A surface that mixes charges with greasy patches poses an awkward chemical problem: a binder has to cover the hydrocarbon without stranding charged groups away from water. This site on bacterial methionine–tRNA ligase is such a surface, and the binder is a nanobody. All structures and outcomes here are computed predictions, not measurements.

Target sequence: MDTEHKDIQPEENVEEAAEAAEAKLPPRISYDDFAKLDIRIGTITAASIVEDADKLLKLTVDLGEGEQRQIVSGIREFFSDPNELVGKQCPFLANLEPRTIRGLESQGMILAIGRGDTFALLEPSLPVLSGTKVN

Starting nanobody: QVQLQESGGGLVQAGGSLRLSCAASGSVSSSYELTWYRQAPGKQREWVATMDFMFDTFYASSVEGRFTLSRDNAKNTVYLQMNSLKPEDTAVYYCNLEQKGKQYWGQGTQVTVSS

The two are predicted to dock like this:
Amino acid sequence: MDTEHKDIQPEENVEEAAEAAEAKLPPRISYDDFAKLDIRIGTITAASIVEDADKLLKLTVDLGEGEQRQIVSGIREFFSDPNELVGKQCPFLANLEPRTIRGLESQGMILAIGRGDTFALLEPSLPVLSGTKVN
Amino acid sequence: QVQLQESGGGLVQAGGSLRLSCAASGSVSSSYELTWYRQAPGKQREWVATMDFMFDTFYASSVEGRFTLSRDNAKNTVYLQMNSLKPEDTAVYYCNLEQKGKQYWGQGTQVTVSS
Repeated sequence: MDTEHKDIQPEENVEEAAEAAEAKLPPRISYDDFAKLDIRIGTITAASIVEDADKLLKLTVDLGEGEQRQIVSGIREFFSDPNELVGKQCPFLANLEPRTIRGLESQGMILAIGRGDTFALLEPSLPVLSGTKVN
Repeated sequence: QVQLQESGGGLVQAGGSLRLSCAASGSVSSSYELTWYRQAPGKQREWVATMDFMFDTFYASSVEGRFTLSRDNAKNTVYLQMNSLKPEDTAVYYCNLEQKGKQYWGQGTQVTVSS
């Protein structure tokens, strides 16, 4: 029994699945596009809820710049006590254009695992200096 | 440039529902943030809800659980489904789109909730 005799069933199913998977993939980027990102390890030095909003925390983040940044993030529902975040090191996108949400300026974005029911912070396997570049 | 057109406002009785639309046209990025604001007569404009560029949604406490954002990327349109409406929701609703560091505003749509 050769592949031509059974080509229609297994080949068509594999091809259809591969086409569906490929259609869902985001476009590829060049290294030059990736190199535009400034991702650094920041240390969270303060965290508090944003009043009158359902999911926002206000983070104060040390990115090794002398002055600390305010970053507003939608991770409140995963931390019943925001003080749990103080002292954690996480990756941050440091060159995102500032945005205003709920009257607060946000000067970057925490990078985390979170979609639907799954949430996890990312952290370095060993402590590093605040502001250490991620490549 | 981007132009925004709100629609879907109107008069509804308390407890009713409306769906607002904010349709964006022109040079719309795939990475935009859309915010609904509202302003009642004699009051300051207040934030209602935001859908960010990663499609995460954030709501003011006064509307949480009653209002829901959704997006149709093919039409560059963001919807605000407003359920369990109260007279306090009466306002002109404005959408704001931010992309590439620039903000764009619609002209507003009136929502009136009668008791």

Numbering runs sequentially along each chain, not by an antibody scheme. Each variant is built on and compared with the incumbent, the best design so far.

## Position 52

The p.Asp52Trp variant is probably a worse binder than the starting design. The original CDR2 aspartate only grazes target Arg99. With tryptophan, no reliable pose emerges, so contacts cannot explain the decline.

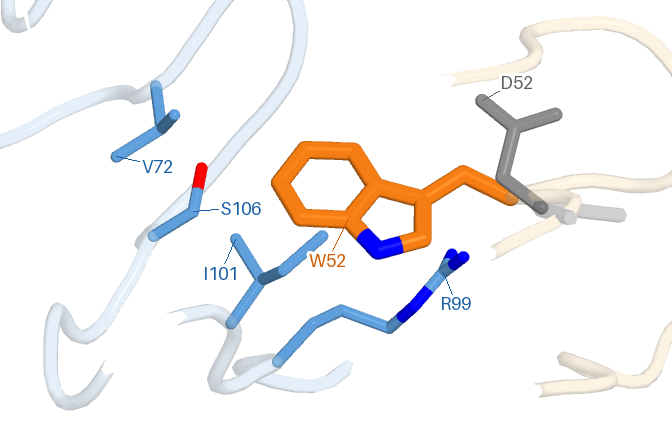
Binder p.Asp52Trp near target Val72, Arg99, Ile101 and Ser106, with the old side chain gray, the new one orange and the target blue. These views use one predicted model apiece and draw its polar contacts as dashes; the text counts only contacts that most of the models share.

## Position 33

With p.Glu33Val, predicted binding comes out much stronger, and this variant becomes the incumbent. The CDR1 glutamate forms a salt bridge with target Arg99, whereas valine packs against that arginine. Binder Gly101 also loses its backbone hydrogen bond to target Glu97. Arginine has a hydrocarbon stem, and a compact neighbor may suit it better here than a long, charged one.

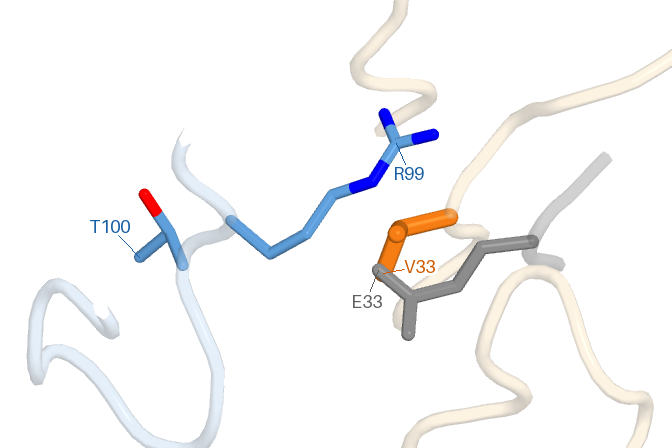
Binder p.Glu33Val beside target Arg99 and Thr100.

## Position 31

For p.Ser31Leu, the predicted binding outlook is strongly negative. Neither side chain at this CDR1 position touches the target consistently, yet the pose shifts. Direct contacts do not account for the loss.

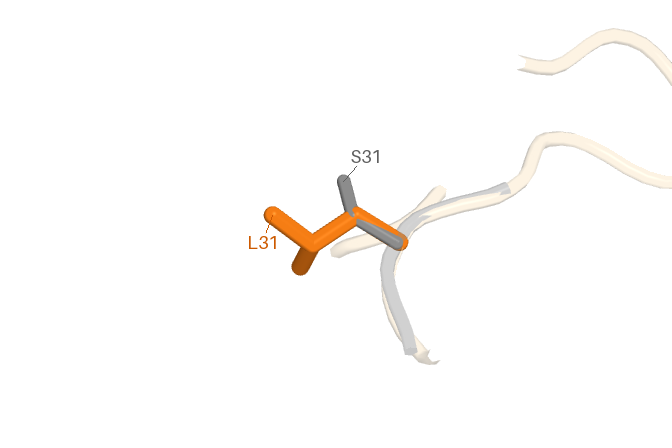
Binder p.Ser31Leu, with the old binder laid onto the new pose and no target residue close enough to draw.

## Positions 33, 53, 59 and 98

Combining p.Val33Leu, p.Phe53Tyr, p.Tyr59Gly and p.Glu98Arg probably makes a much worse binder, with no dependable pose. In the incumbent, Val33 and Phe53 pack on target Arg99, and Tyr59 lies against target Asp54. Glu98 in CDR3 touches target Arg99 and hydrogen-bonds to Thr100. An arginine there could repel Arg99, but no edit can be blamed individually.

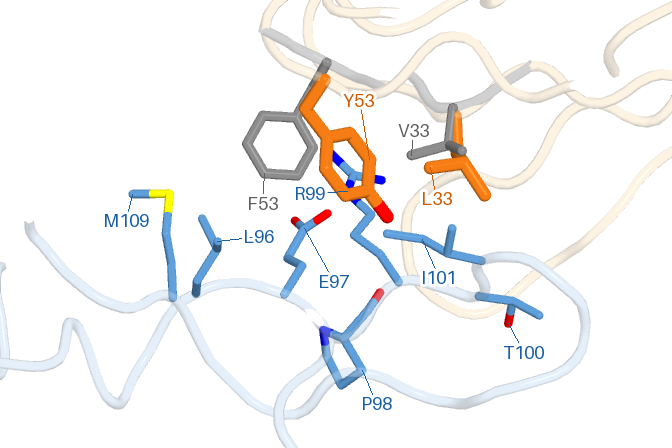
Binder p.Phe53Tyr and p.Val33Leu laid onto the earlier pose, near target Leu96, Arg99, Ile101 and Met109.

## Positions 32, 58, 59 and 103

With p.Tyr32Trp, p.Phe58Tyr, p.Tyr59Ile and p.Gln103Tyr, modelled binding comes out far weaker, and the pose is uncertain. Binder Tyr32 has no stable contact to lose. However, Phe58 rests on target Lys55, Leu56 and Gly74, Tyr59 engages target Asp54, and Gln103 hydrogen-bonds to target Thr100. Disturbing any of these could be costly.

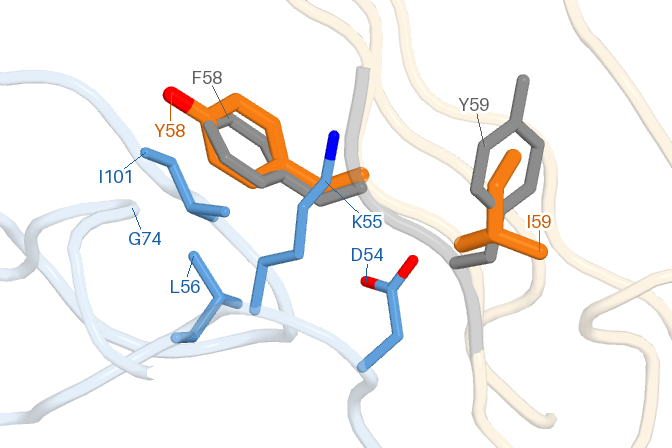
Binder p.Phe58Tyr and p.Tyr59Ile laid onto the earlier pose, near target Asp54, Lys55, Leu56, Gly74 and Ile101.

## Position 52 alongside Val33

For p.Asp52Trp on the Val33 incumbent, the computed binding outlook is sharply negative. The aspartate has no lasting contact, while tryptophan reaches target Val72, Ile101 and Ser106, and binder Phe53 picks up target Met109. This added packing looks attractive and leaves the decline unexplained.

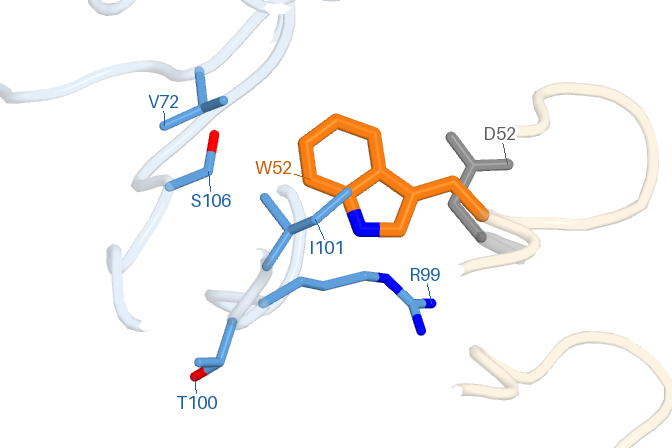
Binder p.Asp52Trp among target Val72, Arg99, Ile101 and Ser106.

## Positions 33, 52, 55 and 59

Together, p.Val33Asn, p.Asp52Trp, p.Phe55Gly and p.Tyr59His are predicted to make a better binder, and all are carried forward. Asn33 still packs on target Arg99. Trp52 now lies against target Val72, Arg99 and Ile101, and framework Trp47 also reaches that isoleucine. His59 keeps the backbone hydrogen bonds to target Asp54 and trades tyrosine's packing for another hydrogen bond. Position 55 makes no steady contact before or after.

The accompanying edits may let the tryptophan settle differently, though this variant cannot apportion credit.

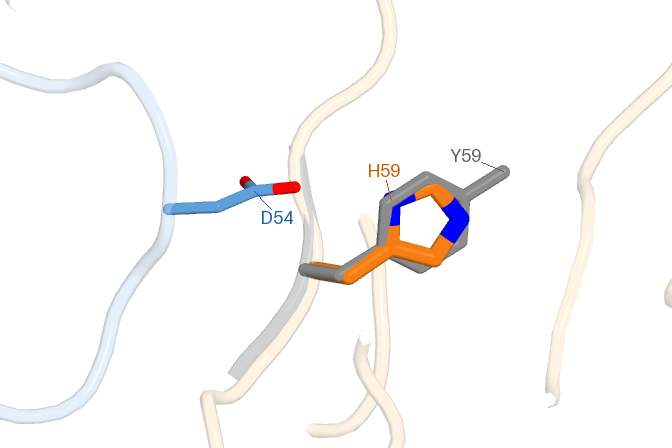
Binder p.Tyr59His beside target Asp54.

## Alanine at position 50

With p.Thr50Ala, expected binding comes out weaker than for the incumbent. Both CDR2 side chains touch target Ile101, but binder Ser61 loses a hydrogen bond to the backbone of target Ala53, and binder Glu98 stops packing on target Thr100. Threonine's extra bulk may help seat the wider interface.

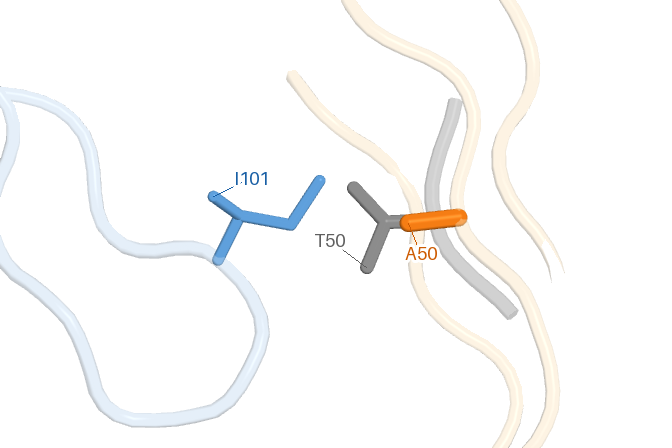
Binder p.Thr50Ala beside target Ile101.

## Arginine at position 50

The predicted binding outlook for p.Thr50Arg is very poor, and no convincing pose appears. Threonine's place against target Ile101 is plausibly too tight and nonpolar for a long cation, particularly with target Arg102 nearby.

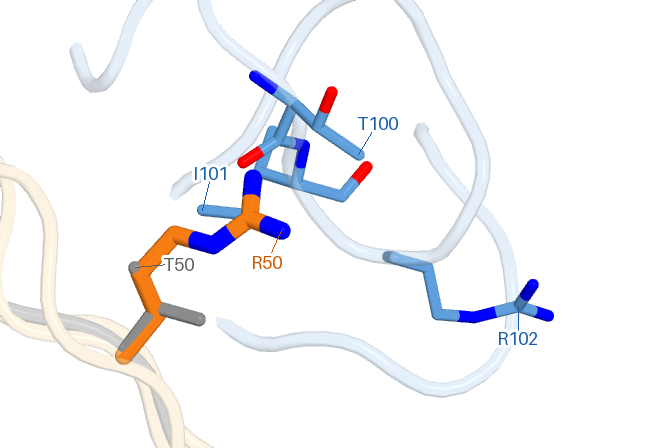
Binder p.Thr50Arg laid onto the earlier pose, near target Thr100, Ile101 and Arg102.

## Positions 33, 50, 52 and 58

The combination of p.Asn33Ser, p.Thr50Ser, p.Trp52Arg and p.Phe58Gly is probably a far worse binder, and cannot be placed with confidence. Asn33 packs on target Arg99 in the incumbent, and the other replaced residues all touch target Ile101. Stripping away so much packing while adding positive charge near Arg99 is a plausible collective cause.

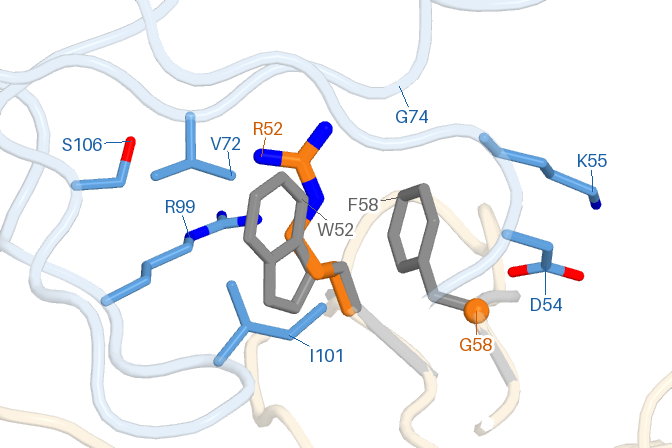
Binder p.Trp52Arg and p.Phe58Gly laid onto the earlier pose, near target Lys55, Val72, Gly74, Arg99 and Ile101.

## Position 58

With p.Phe58Ile, predicted binding comes out much weaker, without a trustworthy pose. The CDR2 phenylalanine spans target Lys55, Leu56, Gly74 and Ile101. Isoleucine is also hydrophobic, so the ring's reach and flat shape seem to matter.

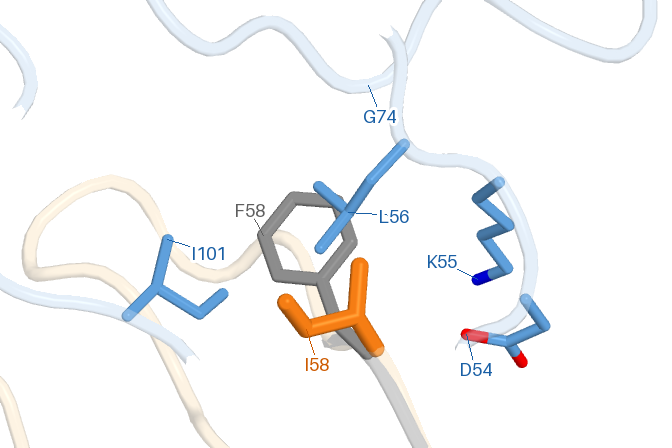
Binder p.Phe58Ile laid onto the earlier pose, near target Lys55, Leu56, Gly74 and Ile101.

## Position 53

For p.Phe53Asp, the computed binding outlook is positive, and the variant becomes the incumbent. By now this CDR2 phenylalanine only brushes target Arg99, whereas aspartate forms a salt bridge with it. An underused ring gives way to a complementary charge, which likely explains the gain.

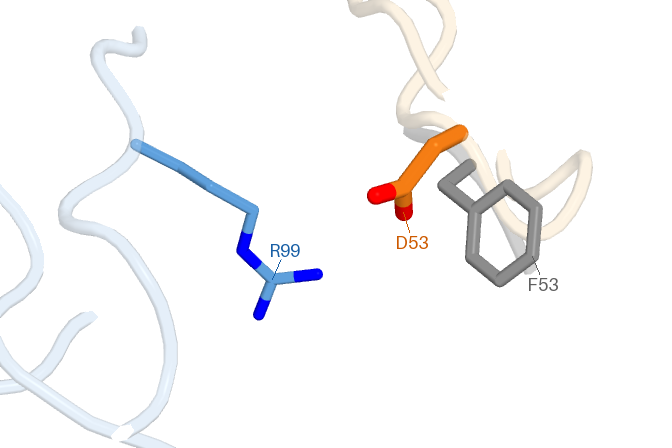
Binder p.Phe53Asp beside target Arg99.

## Positions 54, 56, 58 and 59

Together, p.Met54Ala, p.Asp56Asn, p.Phe58Leu and p.His59Tyr probably give a much worse binder, with no settled pose. In the incumbent, Met54 skims target Arg99 and Met109, Asp56 forms a salt bridge with target Arg115, and His59 holds target Asp54 through its backbone. Losing that salt bridge or the Phe58 ring could hurt, but the effects are inseparable here.

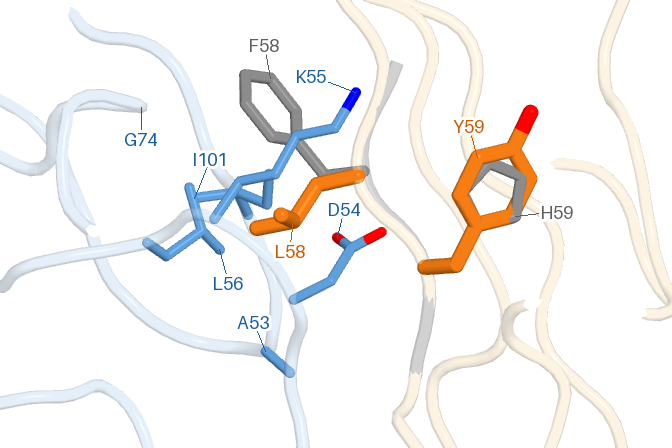
Binder p.Phe58Leu and p.His59Tyr laid onto the earlier pose, near target Asp54, Lys55, Leu56, Gly74 and Ile101.

## Position 52 alongside Asp53

With p.Trp52Asp, modelled binding comes out far weaker. Aspartate gains a salt bridge to target Arg99 but gives up tryptophan's packing on Val72 and Ile101. Binder Trp47 and Thr50 also lose target Ile101, and new hydrogen bonds from Asn33 and His59 apparently cannot compensate. This isolates the tryptophan's value in the present background, although adding it alone hurts earlier designs.

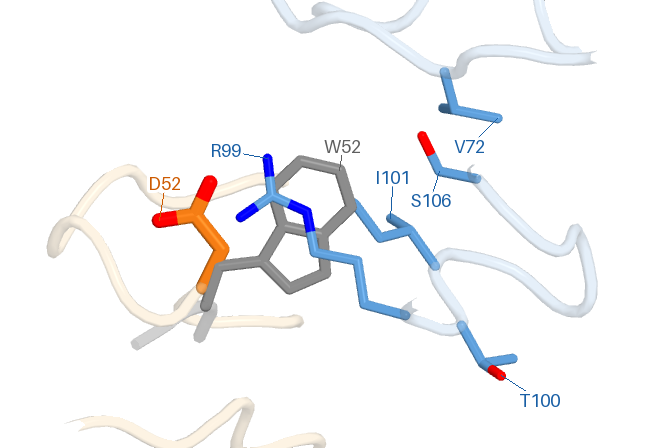
Binder p.Trp52Asp among target Val72, Arg99, Ile101 and Ser106.

## Positions 33, 52, 53 and 59

For p.Asn33Asp, p.Trp52Met, p.Asp53Pro and p.His59Tyr, the predicted binding outlook is strongly negative. The salt bridge to target Arg99 moves from binder position 53 to 33, while Pro53 merely packs there. Tyr59 preserves the backbone bonds to target Asp54. Met52 scarcely reaches target Arg99 and Ile101, and binder Trp47 loses Ile101. Thinner packing may contribute, though no edit is isolated.

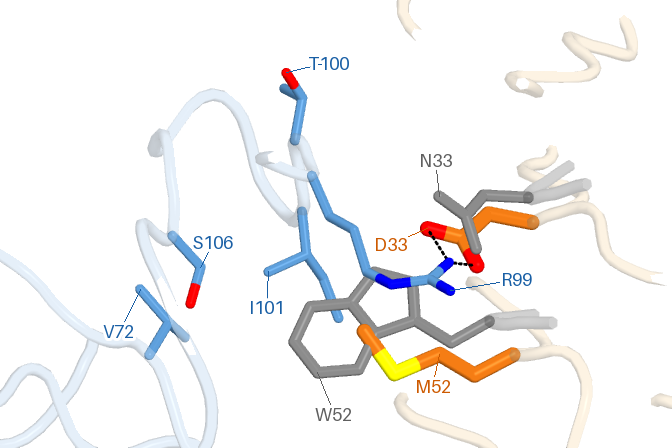
Binder p.Trp52Met and p.Asn33Asp near target Val72, Arg99, Thr100 and Ile101.

## What this target wants

The best design carries p.Glu33Asn, p.Asp52Trp, p.Phe53Asp, p.Phe55Gly and p.Tyr59His. It has a confidently modelled interface and is predicted to bind much better than the start.

Final nanobody: QVQLQESGGGLVQAGGSLRLSCAASGSVSSSYNLTWYRQAPGKQREWVATMWDMGDTFHASSVEGRFTLSRDNAKNTVYLQMNSLKPEDTAVYYCNLEQKGKQYWGQGTQVTVSS

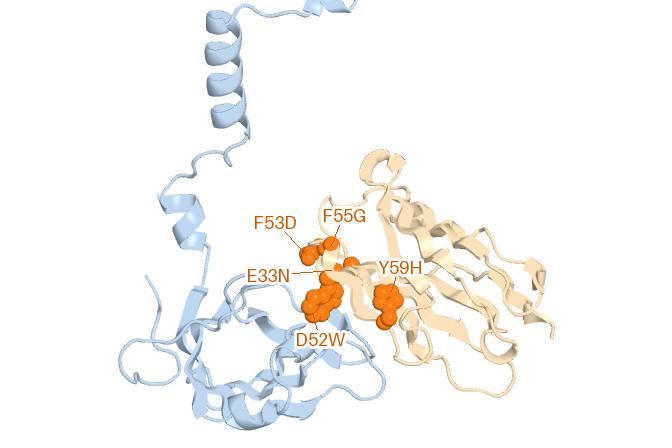
The final complex, with the target pale blue, the binder pale orange and side chains that differ from the start as orange spheres.

The predictions favor surrounding target Ile101 with binder Trp47, Thr50, Trp52 and Phe58. Position 50 suits a modest side chain, 58 a phenylalanine ring, and 52 a tryptophan, provided its neighbors accommodate it. Around target Arg99, they favor a compact, neutral residue at binder position 33 and aspartate at 53.

The favored design also keeps binder Asp56 paired with target Arg115, binder Glu98 bonded to target Thr100, and backbone hydrogen bonds from binder residues 57, 59 and 61 to the target's Asp52–Lys55 loop.

The predictions argue against leucine at binder position 31, alanine or arginine at 50, isoleucine at 58, and trading established hydrophobic packing for another salt bridge.